Designing a minibinder against Candida bS6m

A glycine, with no side chain to fill the space, sits partway along a helix of the target, Candida small ribosomal subunit protein bS6m. That helix, a loop and neighbouring isoleucine-rich strands form the site for a 69-residue minibinder. All structures and outcomes here are computed predictions, not experimental measurements.

Target sequence: MYYELFAIARITDPLNTAKEATKIASTVGKLILNNRGIIRDITSLGAKPLPQIISKEQERHFQGYHFIIGFDSSPNVQTQLLRTLRRDPRILRSSIMKHDLTHNLNPGTTIEQALRATK

Starting binder: MSEEEEEELIEEFEEMAKELFEAAKENRPEPIYSAKDFAIQLAYMRFGEENAEKYVKAIKETFERLMSQ

Structure prediction before any mutation:
């Protein structure tokens, strides 16, 4: 099945805004690949202000690095991935959406949905 | 960025490429090509198009070496 992961990573070094995001994306890729999944692409949306200030790890966050990973996997792998990401202190927000290609008359992509969420 | 910092980052991305290769290593080539392309995209994400070239080269050479074992 085709899924899209949307994630917002914390930015700890303003001169290297993708540093944490790259490490998270690598971990995501390894999990997918280790479980016979396929990575389709990664789309970098970059450092953006958050639509709301997020408090995590007793810190307030005003921006985060946004990205999307498209991948194919079983539903079990997708569930395992989301659970892993929700426990990662480097991730401010994560969600996974399934694409239904058989009913796609007006598809909302995860990128389009992520853009609406961030305004 | 210093040459020392650059070498450390190159080694970091070579290790990342190795880890993705090992995760994709199966009796089928498709997951390995997926892992290679993903590793390259991560270098572009981290450094931008203008600054990623040497890291992309290191990733390609790492995959080439590992696939020839």
């Amino acid at each position: 099945m085709y899924y899209e992961l949307f994630a917002i990573a914390r930015i700890t070094d303003p001169l290297n805004t993708a540093k944490e995001a790259t490490k998270i994306a690598s971990t995501v890729g390894k999990l997918i690949l280790n479980n016979r999944g396929i990575i389709r692409d990664i789309t970098s949306l970059g450092a953006k202000p958050l639509p709301q200030i997020i408090s995590k790890e007793q810190e307030r966050h005003f921006q985060g690095y946004h990205f999307i990973i498209g991948f194919d996997s079983s539903p079990n792998v997708q569930t395992q991935l989301l659970r892993t990401l929700r426990r990662d202190p480097r991730i401010l927000r994560s969600s996974i959406m399934k694409h239904d290609l058989t009913h796609n008359l007006n598809p909302g992509t995860t990128i389009e949905q992520a853009l609406r969420a961030t305004k | 960025m210093s040459e020392e910092e650059e070498e450390e980052l190159i080694e970091e991305f070579e290790e990342m490429a190795k880890e993705l290769f090992e995760a994709a290593k199966e009796n089928r080539p498709e997951p390995i090509y997926s892992a290679k392309d993903f590793a390259i995209q991560l270098a572009y994400m981290r450094f931008g198009e203008e600054n990623a070239e040497k890291y992309v080269k290191a990733i390609k050479e790492t995959f080439e070496r590992l696939m020839s074992q």

Each mutant is built on and compared with the current lead, initially the starting binder.

1. How does F13N, in binder helix 1, affect the thermodynamic favourability of binding? Result: It is predicted to go down. The phenylalanine rests against target T22, whereas asparagine finds no lasting partner, and binder R46 loses target K19. The large nonpolar ring probably supplies packing that a small amide cannot.

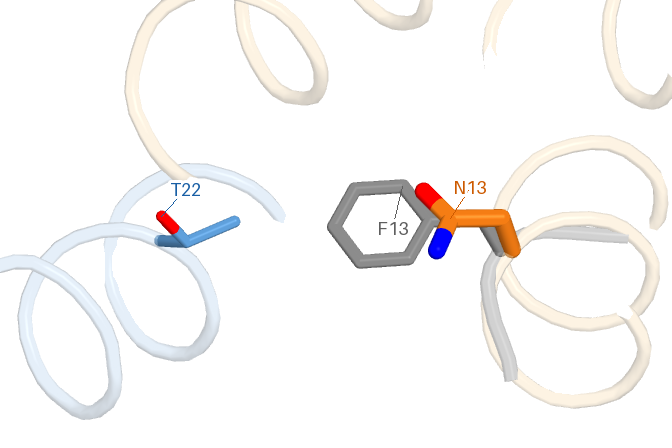
F13N beside target T22, with the old side chain gray, the new one orange and target residues blue. Dashes in these pictures mark polar contacts in a single prediction; the text goes by what most predictions agree on, which may be fewer bonds.

2. Is A23Y+L42Y affinity-enhancing, affinity-reducing or neutral? Result: Strongly affinity-reducing, by prediction. In the current lead, A23 in helix 1 meets target K30 and L33, and L42 in helix 2 meets target A25 and S26. The mutant cannot be placed reliably on the target. Crowding is plausible, but neither tyrosine can be blamed individually.

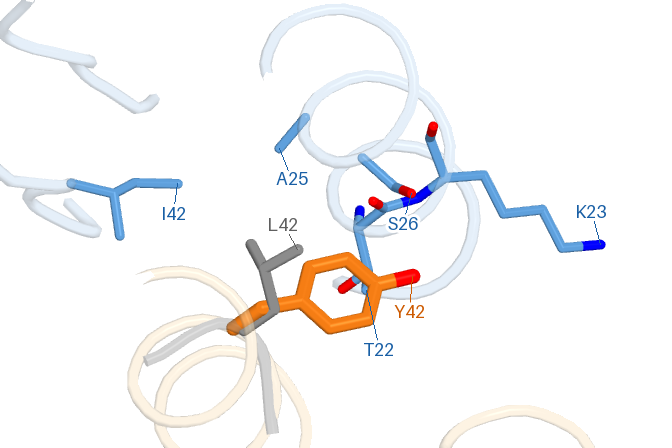
L42Y, laid onto the earlier design's pose, with target T22, K23, A25, S26 and I42.

3. Hypothetically, would E26D make the binder worse or better at binding? Result: Better, as modelled, and E26D joins the current lead. This loop replacement shortens the side chain and keeps its charge. Neither version holds a steady target contact, so the contacts leave the gain unexplained.

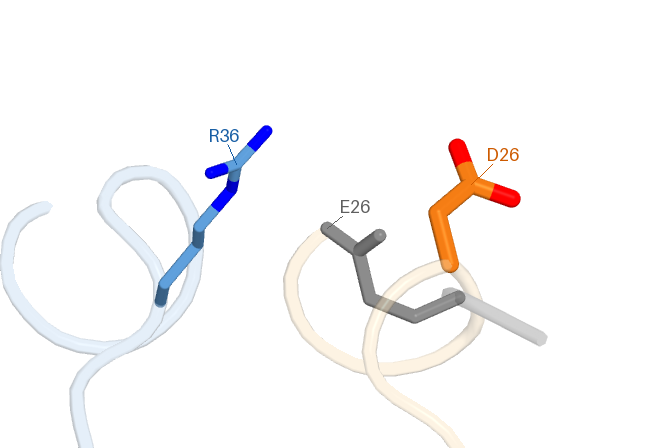
E26D shown with target R36.

4. Is the effect of R46Q on affinity positive, negative or null? Result: The predicted effect is negative. The helix 2 arginine lies against target K19 and T22. Glutamine keeps T22 and hydrogen bonds to it, but gives up K19. The new bond apparently does not make up for arginine's reach or charge.

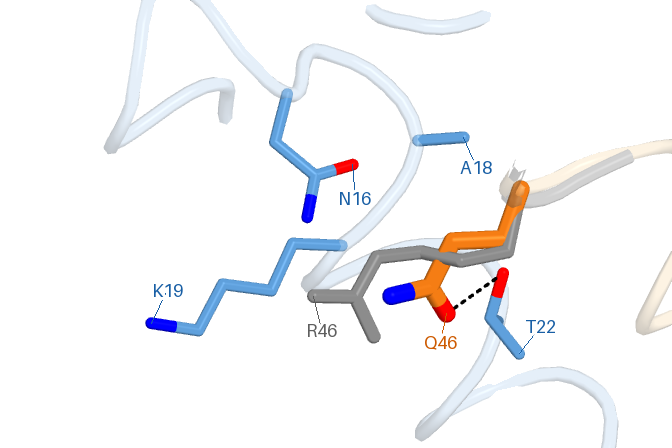
R46Q with target N16, A18, K19 and T22.

5. What does M16F do to the binder's recognition of the target? Result: Recognition is predicted to suffer. The helix 1 methionine touches target S26, and phenylalanine also reaches target K30. However, binder F13 loses target T22 and binder L20 loses target G29, suggesting that the rigid ring disturbs its neighbours' fit.

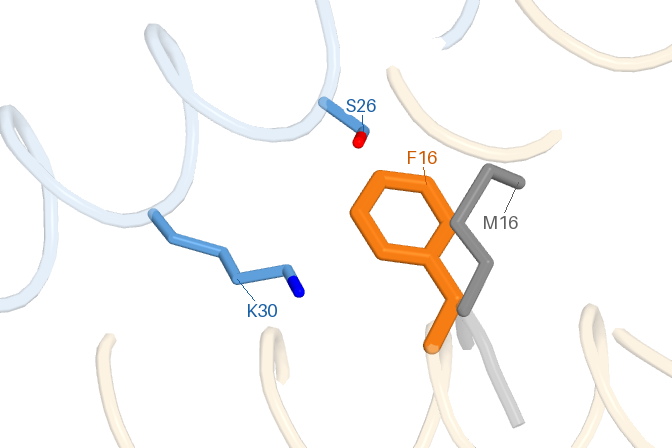
M16F with target S26 and K30.

6. How is the favourability of binding affected by N27G? Result: It is computed to go up, and N27G is carried forward. The loop asparagine only grazes target R36, and glycine has no regular partner. Elsewhere, binder P31 gains target I38, while binder R46 touches and hydrogen bonds to target N16. Glycine's backbone freedom may let helix 2 settle better.

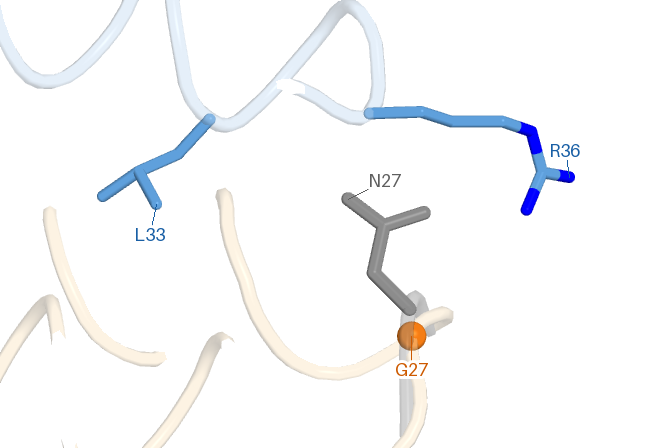
N27G with target L33 and R36.

7. Should E30Q be classed as affinity-enhancing, affinity-reducing or neutral? Result: Roughly neutral in prediction, so the current lead stays. The helix 2 glutamate leans on target I38. Glutamine lets go, and binder R28 comes near the similarly positive target R36. Neither change appears to matter much.

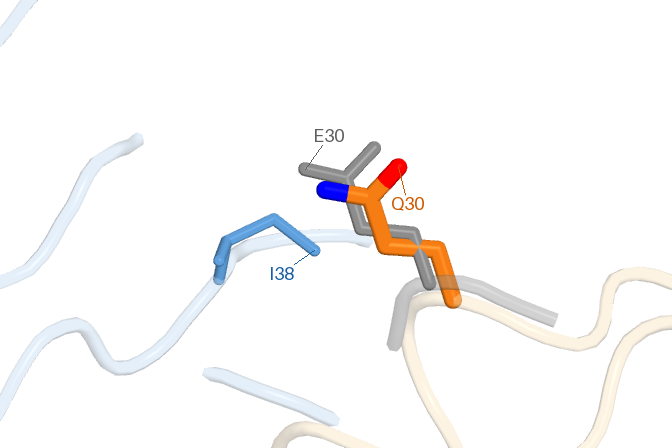
E30Q with target I38.

8. Would E19P make binding worse or better? Result: Far worse, according to the model. Proline still touches target K30 but cannot form the glutamate's salt bridge to it. Binder F13 and M45 lose target T22, and binder A24 loses target L33, although M45 gains target F67. Proline lacks a backbone NH, so distortion of helix 1 may compound the lost charge pairing.

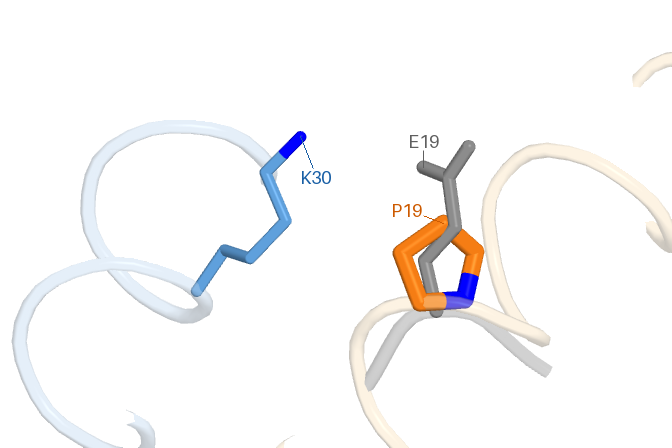
E19P with target K30.

9. Does E12D have a positive, negative or null effect on affinity? Result: Essentially null, as computed, and the replacement is not kept. The helix 1 glutamate merely brushes target K23, and the shorter aspartate makes no persistent contact. There is probably little to lose here.

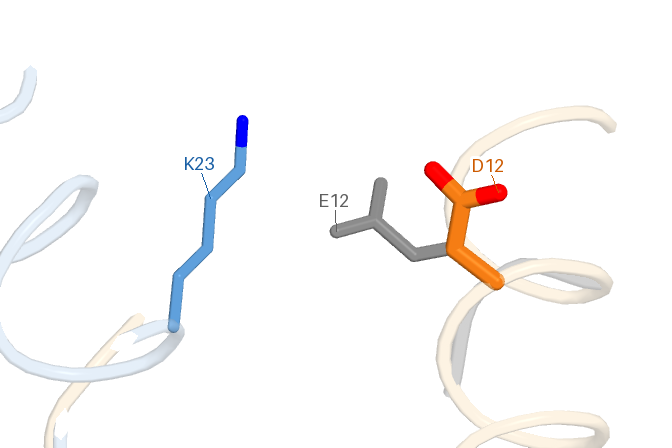
E12D with target K23.

10. How does L20E change recognition of the target? Result: Predicted recognition suffers. The helix 1 leucine covers target G29, K30 and L33. Glutamate instead hydrogen bonds to target S26 and the K30 backbone. Other contacts reshuffle, with binder M16 losing target S26 and binder M45 trading target T22 and S44 for F67. Burying a charge in this patch probably costs more than the hydrogen bonds return.

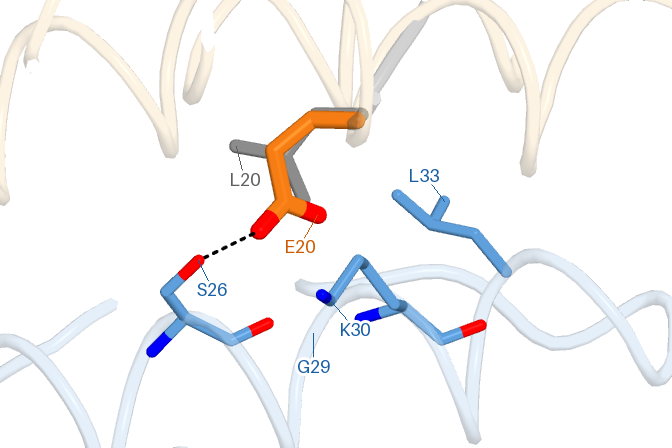
L20E with target S26, G29, K30 and L33.

11. What happens to the favourability of binding with M45I? Result: It is predicted to be about unchanged, and methionine stays. In helix 2, isoleucine retains target T22, I42, S44 and Y65 but misses A21. Binder F13 also loses target T22, and binder R46 loses target N16. A second nonpolar side chain seems able to serve this patch despite those losses.

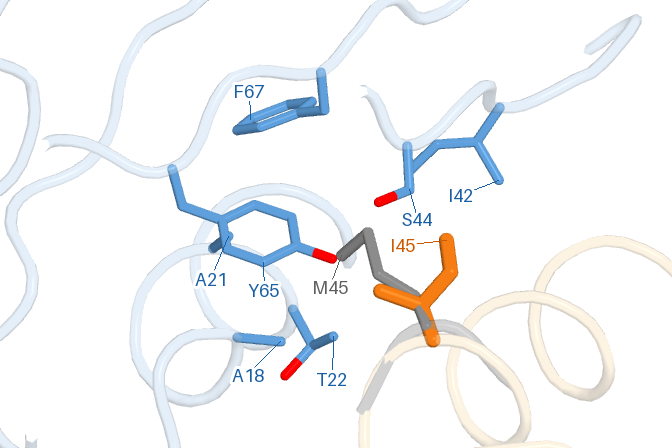
M45I with target A18, A21, T22, I42, S44, Y65 and F67.

12. Is P31V+A35G, in helix 2, affinity-enhancing, affinity-reducing or neutral? Result: Affinity-enhancing in the model, and both replacements enter the current lead. Proline touches only target I38, while valine adds L33 and R36. Binder position 35 just skims target L33 either way. Binder A23 gains a backbone-to-backbone hydrogen bond with target N34, binder D26 a backbone hydrogen bond to target R36, and binder S34 contact with target I38. These gains may outweigh lost packing of binder A23 on target L33 and binder R46 on target N16, but neither replacement is tested alone.

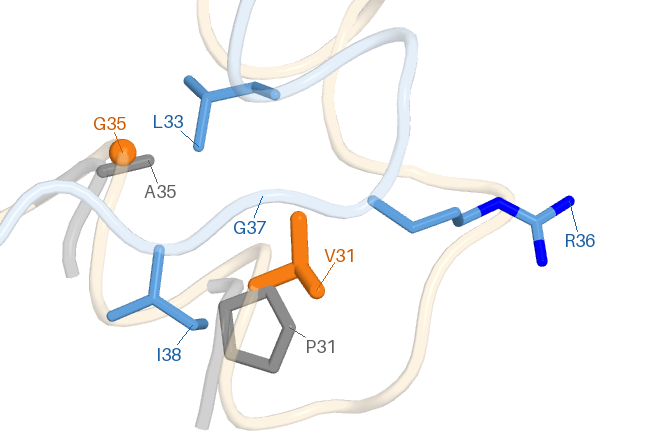
P31V+A35G with target L33, R36, G37 and I38.

13. Would the binder be worse or better at binding with F38K? Result: It is expected to be much worse. The helix 2 phenylalanine spans A25 and G29 on the target's helix and I39, I42 and I69 on its strands. Lysine keeps only I39 and I42, and binder M45 loses target T22, I42 and S44. A flexible, charged chain is probably a poor substitute for a ring in this greasy hollow.

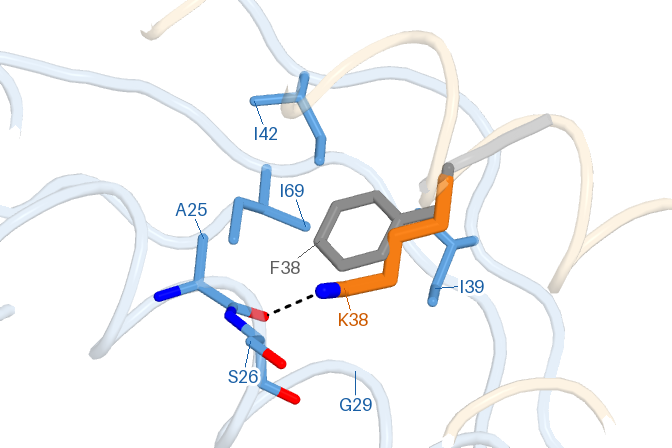
F38K with target A25, S26, G29, I39, I42 and I69.

14. Is the effect of R28P on affinity positive, negative or null? Result: About null by prediction, leaving the current lead unchanged. The loop arginine has no stable target partner, and proline scarcely reaches target R36. This peripheral position seems to tolerate both lost charge and a stiffer backbone.

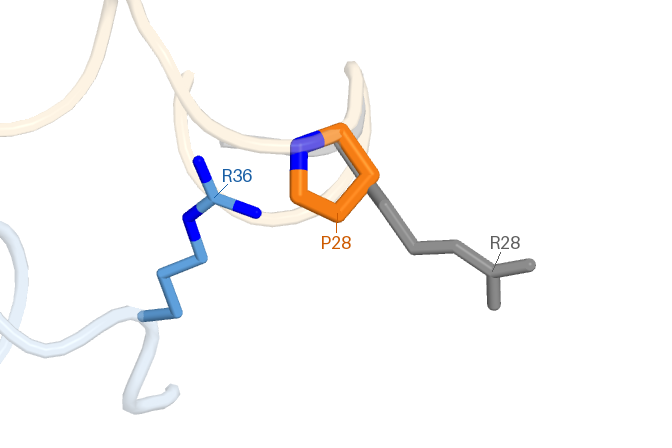
R28P with target R36.

15. How well does the binder recognise the target after F13E+L42F? Result: Modelled recognition suffers greatly. Glutamate at position 13 abandons target T22. Phenylalanine at position 42 keeps target A25 and exchanges S26 for T22 and I42. Binder Q41 gains target D41, but binder V31, F38 and R46 lose target I38, I69 and K19, respectively. Removing one ring and crowding in another may both contribute.

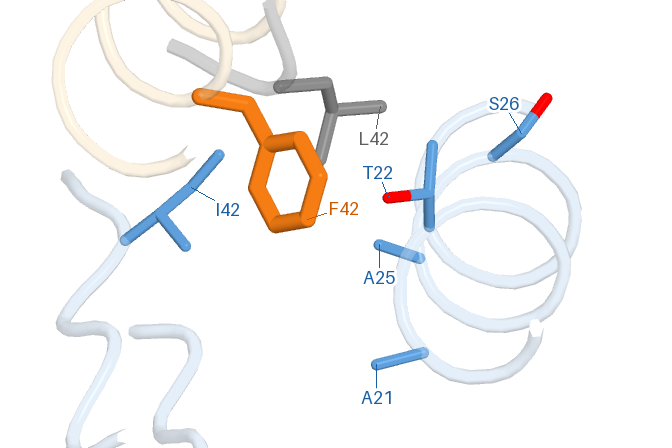
L42F with target A21, T22, A25, S26 and I42.

16. How does F13N+E19F affect the favourability of binding? Result: It is predicted to fall sharply. Asparagine again loses target T22, while the new phenylalanine lies against target S26 and K30 without a salt bridge. Binder Q41 gains target D41, but binder L20, D26 and R46 lose their links to target K30, R36 and K19, respectively. The fall exceeds that of F13N alone, hinting that E19F adds harm, although the two mutants come from different leads.

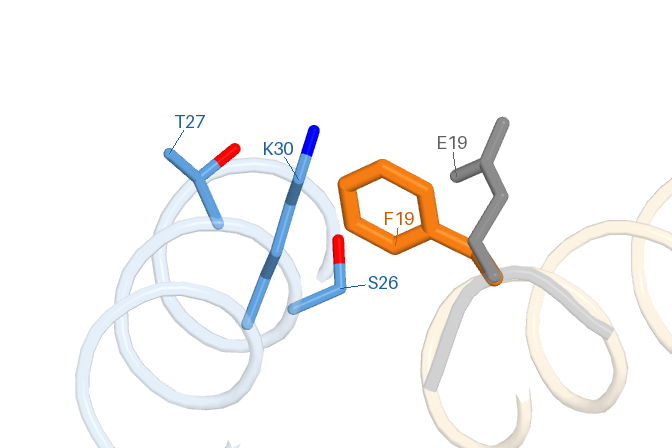
E19F with target S26, T27 and K30.

The best design overall is mutant 12, carrying E26D+N27G+P31V+A35G. It is predicted to bind far better than the starting binder, with a confidently modelled interface.

Final binder: MSEEEEEELIEEFEEMAKELFEAAKDGRPEVIYSGKDFAIQLAYMRFGEENAEKYVKAIKETFERLMSQ

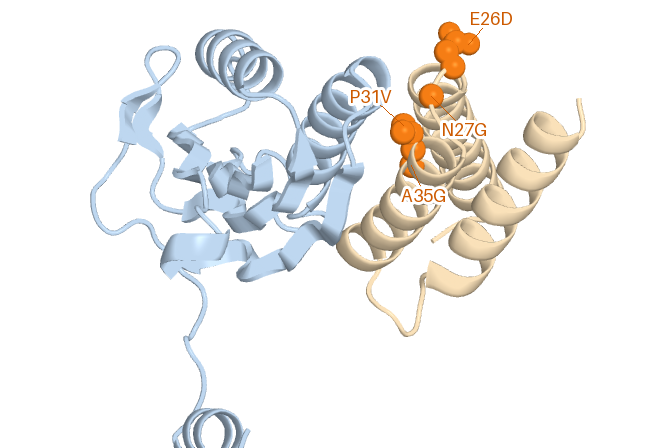
The final complex, with the target pale blue, the binder pale orange and side chains changed by E26D+N27G+P31V+A35G as orange spheres.

For this target, the predictions favour a nonpolar centre on the binder: aromatic F38 between the target's helix and strands, aliphatic L20 over target G29 and L33, and methionine or isoleucine at position 45. Around it, they favour the binder's F13 ring against target T22, flexible M16 against target S26 and long R46 beside target K19. Acidic E19 pairs with target K30, although no mutant isolates the value of that charge. Binder S34 and Q41 hydrogen bond to the target backbone at I39 and I42, and remain untested.

The predicted gains come from the binder's loop and the early part of helix 2: aspartate at 26, glycine at 27, and valine at 31 together with glycine at 35. The predictions argue against burying charge at binder positions 20 or 38, proline at 19, a polar side chain at 13 and a ring at 16. Rings at 19, 23 and 42 also look risky, though they appear only in double mutants.